Researcher: The target is the Appr-1-p processing domain protein from Lacticaseibacillus brantae: MKGEGEIAMAIKIVLGDITQLPQRMDAIVNAANRRLVPGGGVDGAINAAAGPELAQAMLAINGTPTGTAVMTPAFGLNASYVIHAVGPIYHTGRANEAGLLRRAYYSAFNLMTRHALRTVAVPLLSTGVYGYPIPEAVAIAINVAHDFPELTITFVALEPEVFAQLERMTA

The starting design is a 66-residue minibinder: MTLEEILEFYLRSPEELEELQRRHEAGEIPASALGPDSEESEEIIQNITDEEFIEALRKADKKLNQ

Structure prediction before any mutation:
């Protein structure tokens, strides 16, 4: 039986493009908006790499609330599924943005467990145009990941600052 | 629609959602069974605690496994 200091934390940190990972994942998490309408940033890159069928699948779901997640096929991506997770737009930090961000990660990872999936690549939700302060967002992401020790979670950051924060928090 | 019923929809796989669509097209279930109203769901979910949200997810998981 593993001790507390020996908990197999399969949390990996990668500096790179989530659509160009060399290893096939069970799922890739998309930083989606609540309408599930393809946007820019990570969502745009994922849609471009997956091809047009992903947008059709997203639109067919007719949205999902902030703090939730939903699955689609991955189409042209190197994965079996895409999990569209909706993080909050950050305003003051006093509208439960931390709770909503935590729920978005929890929902995404819960879908992994529910459907017996093990490997997932995930971006740092809400930090781009949505404005979430990076150190706080990193702490939330890592803390939720610890609730799912059965998963192999790869956090993928495009920016070196985000990558460094993720590595520091997982050390 | 209850919080658990809302979350049940979003816990389904793409294959499960596709089957619901097929049943609707065959006249077996109404359009309302294809998913909750997302704006109404947003309001409900934003007005609960994190503990309530996680517990509702747990309950929805148990129900779908029956």
């Amino acid at each position: 039986m593993k001790g507390e200091g020996e908990i197999a934390m399969a949390i990996k940190i990668v500096l790179g493009d989530i659509t160009q990972l060399p290893q096939r994942m069970d799922a890739i998490v998309n930083a989606a908006n609540r309408r599930l309408v393809p946007g820019g940033g990570v969502d745009g890159a994922i849609n471009a790499a997956a091809g047009p069928e992903l947008a059709q699948a997203m639109l067919a779901i007719n949205g999902t609330p902030t703090g939730t997640a939903v699955m689609t096929p991955a189409f042209g991506l190197n994965a079996s599924y895409v999990i569209h997770a909706v993080g909050p737009i950050y305003h003051t930090g006093r509208a439960n943005e931390a709770g909503l961000l935590r729920r978005a990660y929890y929902s995404a990872f819960n879908l992994m467990t529910r459907h017996a999936l093990r490997t997932v690549a995930v971006p740092l939700l809400s930090t781009g145009v949505y404005g979430y302060p990076i150190p706080e967002a990193v702490a939330i992401a890592i803390n939720v990941a610890h609730d799912f020790p059965e998963l192999t979670i790869t956090f993928v950051a495009l920016e070196p600052e985000v990558f460094a924060q993720l590595e520091r928090m997982t050390a | 629609m209850t919080l658990e019923e809302i979350l049940e929809f979003y816990l389904r796989s793409p294959e499960e959602l596709e089957e619901l669509q097929r049943r609707h097209e065959a006249g077996e279930i109404p359009a309302s069974a294809l998913g909750p109203d997302s704006e109404e769901s947003e309001e409900i979910i934003q007005n609960i605690t994190d503990e309530e949200f996680i517990e509702a997810l747990r309950k929805a998981d148990k129900k779908l496994n029956q």

How does it sit?

Modeller: The structures and outcomes here are all computed predictions, not measurements. The binder's fourth helix lies along the target helix carrying R103, Y106 and R114. Its third helix meets the target loop around P65, as does binder Y10, while binder P14 and E15 sit by target Y81.

Researcher: Is the Q46A mutant worse at binding than the start?

Modeller: No, it is predicted to be equivalent. Q46, in helix 3, only grazes target T66 and L100, and alanine makes no lasting contact, so there seems little to lose. The start remains the incumbent, the best design so far, on which each mutant is built.

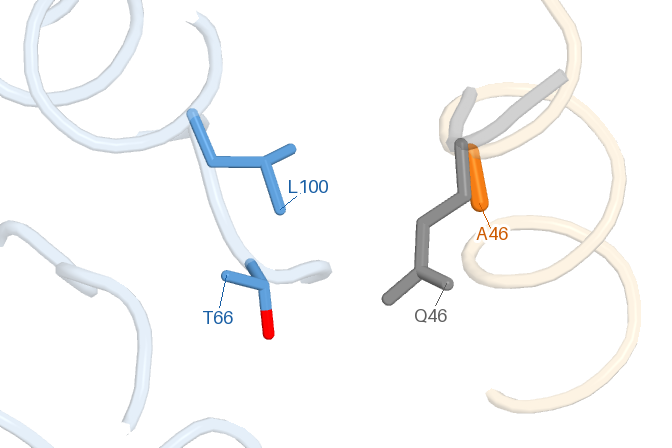
Q46A beside target T66 and L100, with the old side chain gray, the new one orange and target residues blue. The close-ups each come from a single predicted structure, whose polar contacts are dashed; only those that persist from model to model count as bonds in the text.

Researcher: Is binding preserved, improved or reduced after S13V, E15A and F53M?

Modeller: Sharply reduced, in the prediction. Loop residue V13 rests against target H115 and some packing appears elsewhere, but A15 loses the hydrogen bond to target Y81, and M53 keeps target R103 while dropping T68. Either loss could contribute.

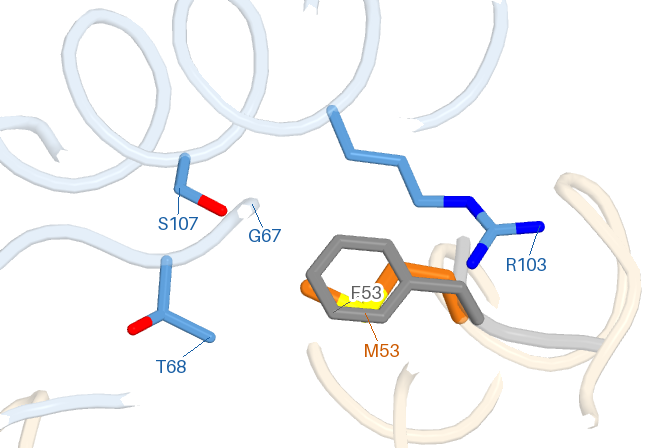
F53M with target T68 and R103.

Researcher: Would L11D, R12N, E39W and F53E be a gain or a loss?

Modeller: A large predicted loss, with no reliable placement of the binder. In the incumbent, L11 lies against target R114, F53 against target T68 and R103, and E39 pairs with target R34; R12 is peripheral. Charging two hydrophobic positions while removing a salt bridge plausibly undoes the fit.

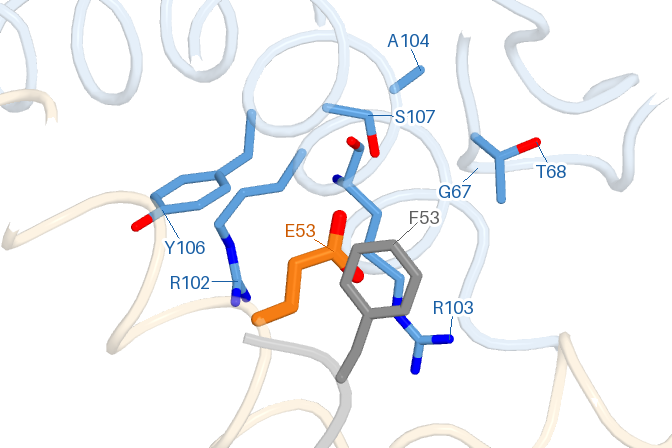
F53E laid onto the earlier pose, near target T68, R103 and Y106.

Researcher: I'm deciding whether to order D50L. Does it bind better or worse than the incumbent?

Modeller: Worse; predicted binding drops. D50, early in helix 4, forms salt bridges with target R102 and R103. Leucine still touches both arginines but cannot pair with their charges, suggesting that the carboxylate matters here.

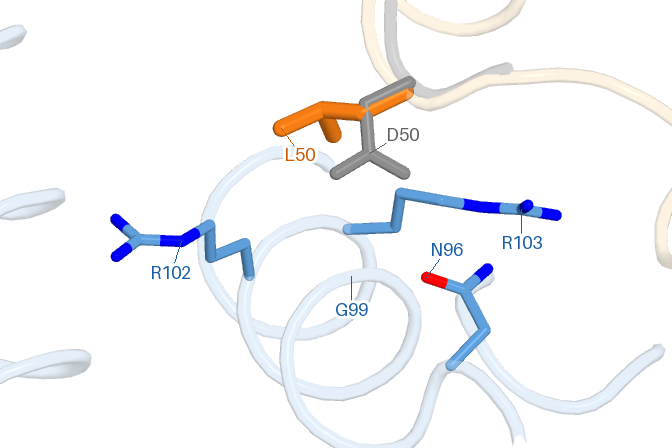
D50L beside target R102 and R103.

Researcher: Is the mutant with F9L, L11G, T49S and D61N worse at binding?

Modeller: Yes, far worse in the model, which cannot place it with confidence. F9 and T49 had only marginal contacts. Glycine removes the L11 side chain from target R114, and asparagine removes the charge D61 paired with that arginine, so a weaker hold there is one possible cause.

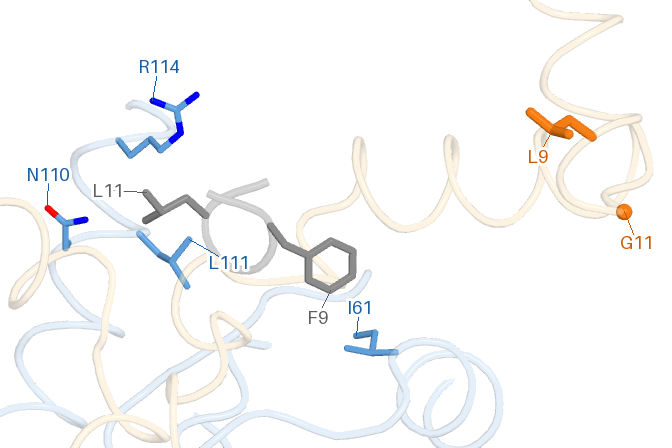
L11G and F9L laid onto the earlier pose, near target I61, L111 and R114.

Researcher: Does F53T alone preserve, improve or reduce binding?

Modeller: It greatly reduces predicted binding, leaving no trustworthy pose. Threonine is short, branched and polar, and probably cannot fill the space that the helix 4 ring occupies between target T68 and R103.

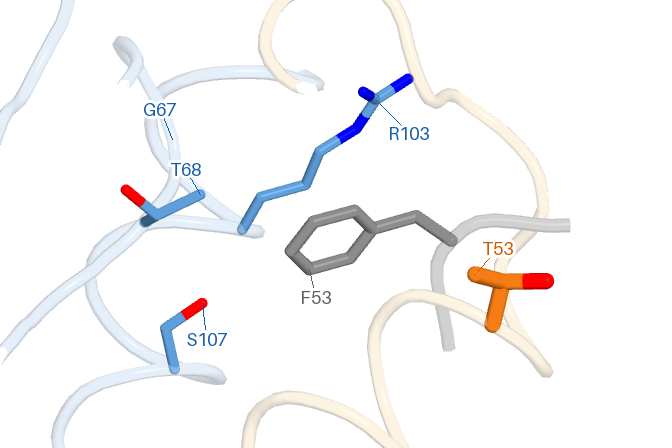
F53T laid onto the earlier pose, near target T68 and R103.

Researcher: Are L20F, E42V and I48F together a gain or a loss?

Modeller: A predicted loss. Position 20 stays off the interface, and position 48 keeps its backbone hydrogen bond to target R103. The likeliest cost is in helix 3, where V42 leans on target P65 but cannot replace the glutamate's hydrogen bonds to the side chain and backbone of target T66.

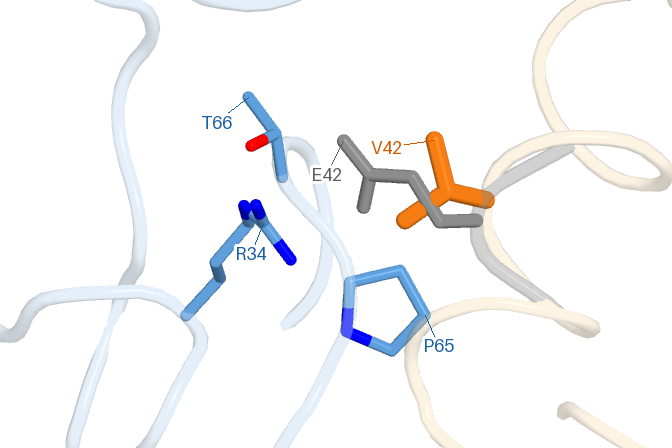
E42V with target R34, P65 and T66.

Researcher: If I order L17D, E39K and I45S, should I expect better or worse binding?

Modeller: Expect much worse. K39 loses the salt bridge to target R34 and brings a like charge near it. S45 keeps contact with target P65 and the backbone bond to target R103, but offers less nonpolar surface. Position 17 only brushes target M71 either way.

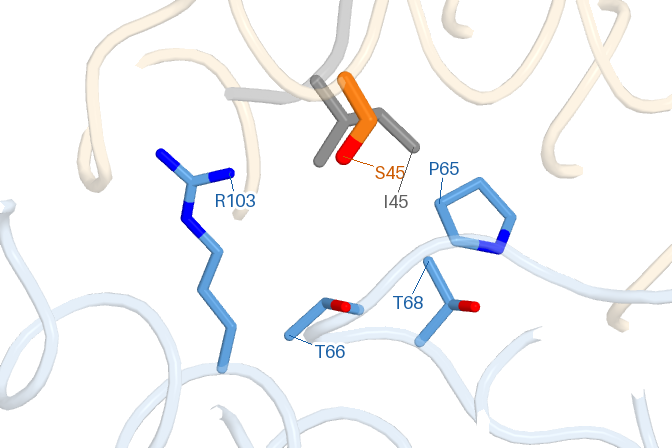
I45S among target P65, T68 and R103.

Researcher: Is binding worse with Y10F, L17W, S41F and E42Y?

Modeller: Yes, it is computed to be far worse. F10 retains the tyrosine's packing, W17 reaches target I61, and F41 and Y42 meet target P65. However, the E42 hydrogen bonds to target T66 and the E39 bridge to target R34 disappear. Aromatic bulk apparently does not compensate.

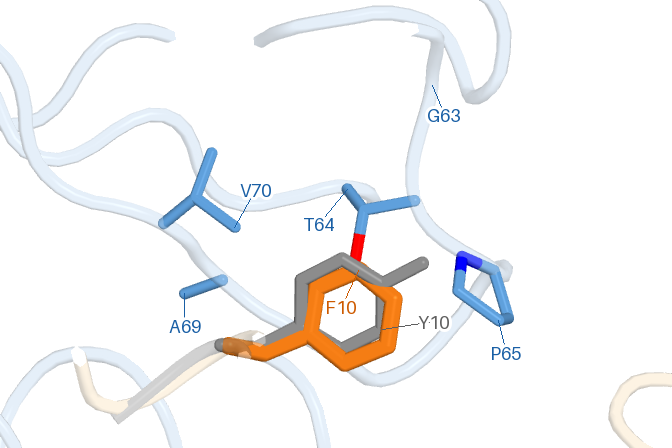
Y10F beside target T64, P65 and V70.

Researcher: Following L7R, Y10G, E16Q and E42S, is binding preserved, improved or reduced?

Modeller: Heavily reduced, as modelled. R7 gains a hydrogen bond to target S107, but G10 lacks the ring that covered target T64, P65 and V70, and may loosen helix 1. S42 bonds only to the backbone of target T66, Q16 has no stable contact, and E15 lets go of target Y81.

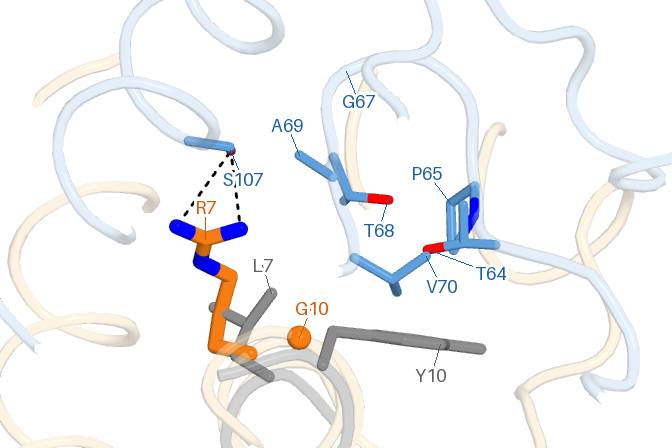
Y10G and L7R with target P65, V70 and S107.

Researcher: Would Y10R, P14L and F53E bring a gain or a loss?

Modeller: A severe predicted loss, with the pose unresolved. Two aromatic packing residues become charged, and helix 2 loses the proline nestled against target M71, T72, P73 and Y81. Given F53T, changing position 53 might be enough, but these swaps are not separated.

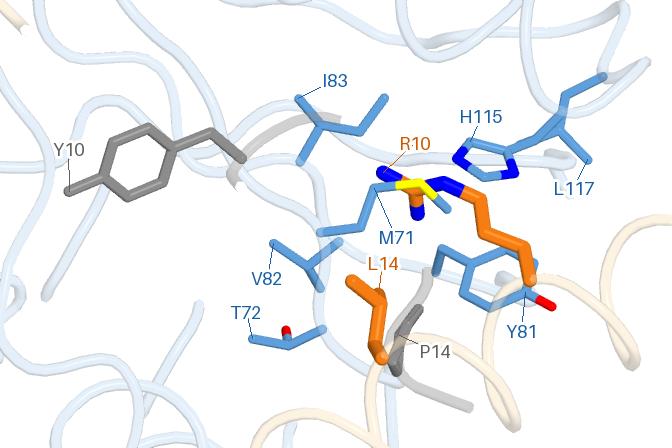
Y10R and P14L laid onto the earlier pose, near target M71, T72 and Y81.

Researcher: I'm considering ordering F53Q, I54L and L64M. Better or worse?

Modeller: Much worse by prediction, with no dependable pose to inspect. All three are in helix 4. The swaps at 54 and 64, which faced target Y106 and R114 respectively, remain hydrophobic, so replacing the F53 ring with a polar amide is the main suspect.

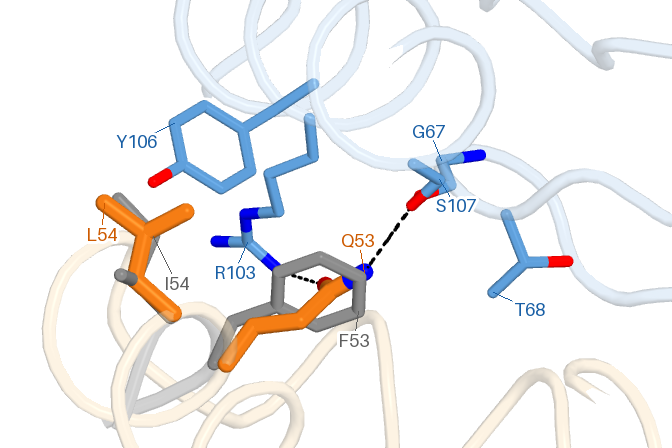
F53Q and I54L with target T68, R103 and Y106.

Researcher: Is G35S worse at binding than the incumbent?

Modeller: No, it is predicted to be better, and becomes the incumbent. The loop glycine had no steady contact, while serine lightly brushes target I61 and N62. Elsewhere, binder E16 gains a salt bridge to target R114. Serine may restrain the loop, though its faint contacts do not explain the gain.

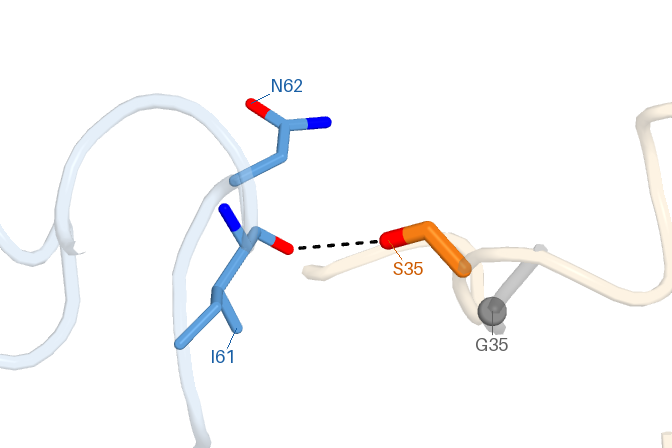
G35S near target I61 and N62.

Researcher: On that background, do L11Y, S38T and I54W preserve, improve or reduce binding?

Modeller: They reduce predicted binding greatly. Y11 spreads onto target A69 and L111 and hydrogen-bonds to target S107, T38 bonds to the backbone of target N62, and W54 stays on target Y106. Yet binder E15, E16 and F53 lose their respective contacts with target Y81, R114 and T68. The larger rings may disturb the wider fit.

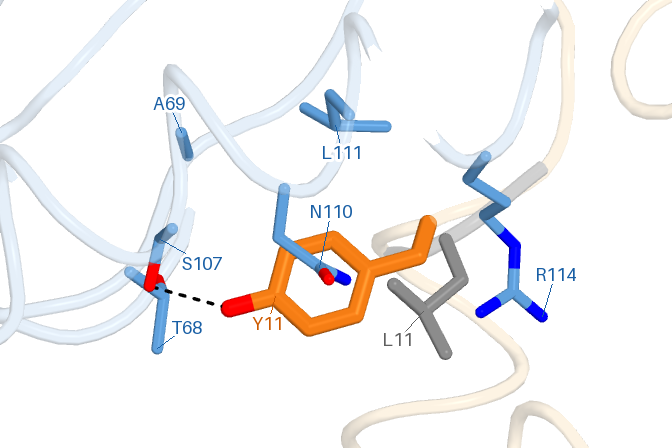
L11Y among target A69, S107, L111 and R114.

Researcher: Would S41A, Q46M and N65D be a gain or a loss?

Modeller: A predicted gain, and all three carry forward. In helix 3, two glancing polar residues give way to nonpolar packing, A41 on target P65 and M46 on target L100. D65 turns a hydrogen bond with target R114 into a salt bridge, although that arginine loses its E16 bridge and L11 backbone bond. Binder S38, D50 and D61 also gain hydrogen bonds. No single swap can take the credit.

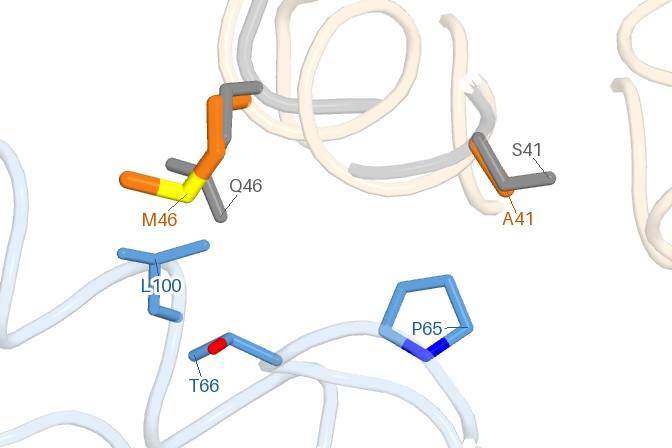
Q46M and S41A with target P65, T66 and L100.

Researcher: Before I order F9L, L11G, A41F and L57F, does that mutant bind better or worse?

Modeller: Worse; modelled binding falls steeply, and the binder shifts. F57 extends from target Y106 to S107 and N110, but G11 gives up packing against target R114, F41 scarcely reaches target P65, and L9 makes no lasting contact. Binder Y10 and D61 also lose hydrogen bonds, so the new packing seems to be outweighed.

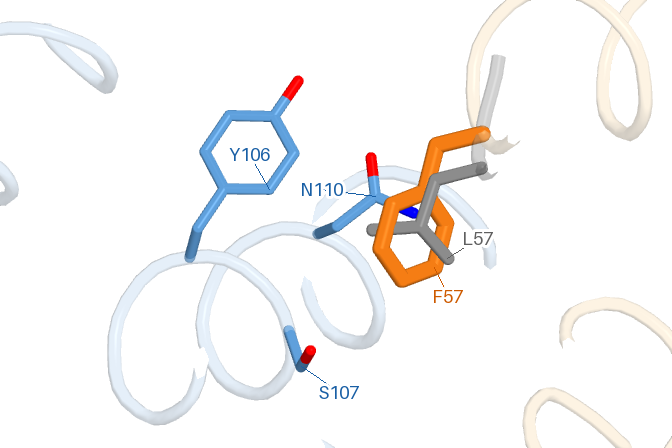
L57F beside target Y106, S107 and N110.

Researcher: Is the mutant with I6M, A33E, I45F and I54L worse at binding?

Modeller: No, it is predicted to be better, and takes over as incumbent. F45 keeps target P65 and the backbone bond to target R103 while reaching target T68, and neighbouring M46 adds packing on target T66. L54 stays against target Y106, and M6 and E33 lie off the interface. Binder Y10 and S38 lose hydrogen bonds to the target loop. Fuller packing by F45 is a plausible cause, but is not isolated.

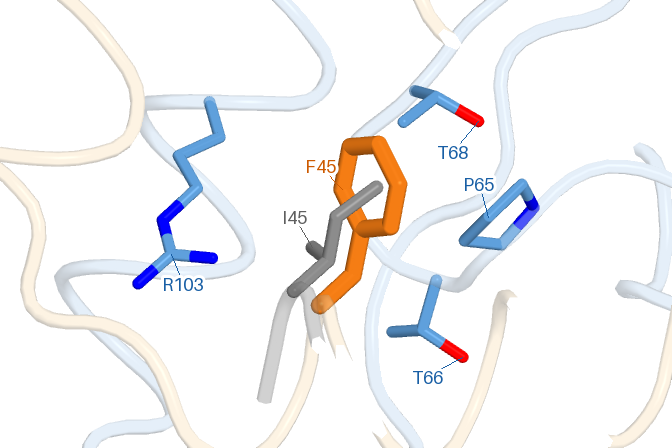
I45F among target P65, T66, T68 and R103.

Researcher: Is binding preserved, improved or reduced following S38N?

Modeller: Preserved, according to the prediction, so the incumbent keeps S38. This helix 3 serine skims target N62 and G63. Asparagine also approaches target R34, R35 and T64, but engages none firmly.

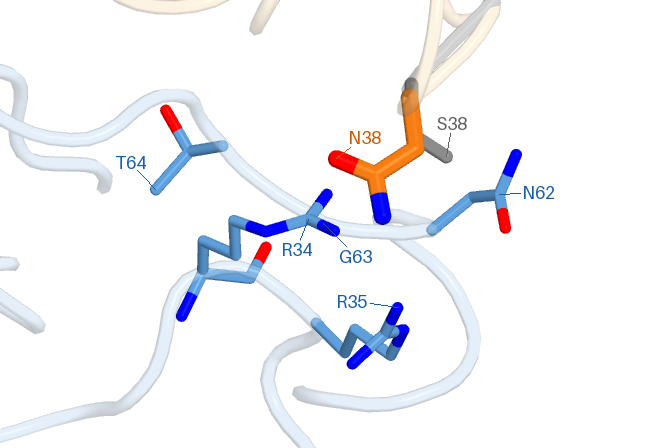
S38N near target R34, R35, N62, G63 and T64.

Researcher: Which design is best overall?

Modeller: The one carrying I6M, A33E, G35S, S41A, I45F, Q46M, I54L and N65D, which has a confidently modelled interface and is predicted to bind far better than the start: MTLEEMLEFYLRSPEELEELQRRHEAGEIPASELSPDSEEAEEIFMNITDEEFLEALRKADKKLDQ

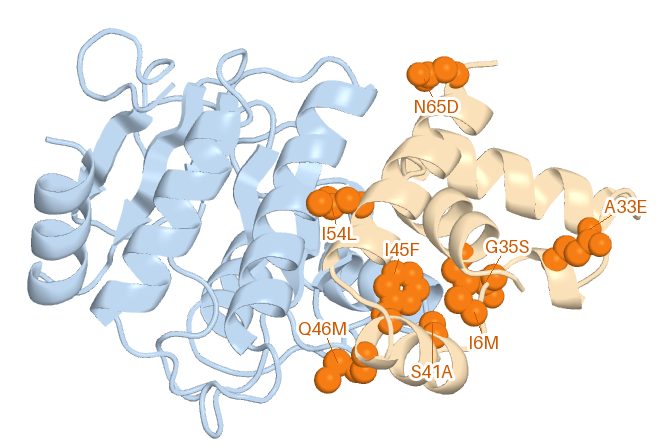
The whole final complex, with the target pale blue, the binder pale orange and side chains that differ from the start as orange spheres.

Researcher: What does this target want from a binder?

Modeller: The predictions favor a hydrophobic centre edged with acidic residues. Single swaps support phenylalanine at binder position 53 against target R103, aspartate at 50 beside target R102 and R103, and serine over glycine at 35.

Combined swaps and contacts suggest the rest. The target surface around P65 suits aromatic rings at binder 10 and 45 and a small residue at 41. Nonpolar side chains fit at 46 against target L100, at 54 and 57 against target Y106, and at 11 and 64 against target R114, with P14 beside target M71 and Y81. Around them, binder E15 meets target Y81, E39 meets target R34 and R35, E42 bonds to target T66, and D61 and D65 pair with target R114.

The predictions disfavor polar replacements for F53, removing the acids that face target arginines, glycine at binder 10 or 11, and added bulk that costs existing hydrogen bonds and salt bridges.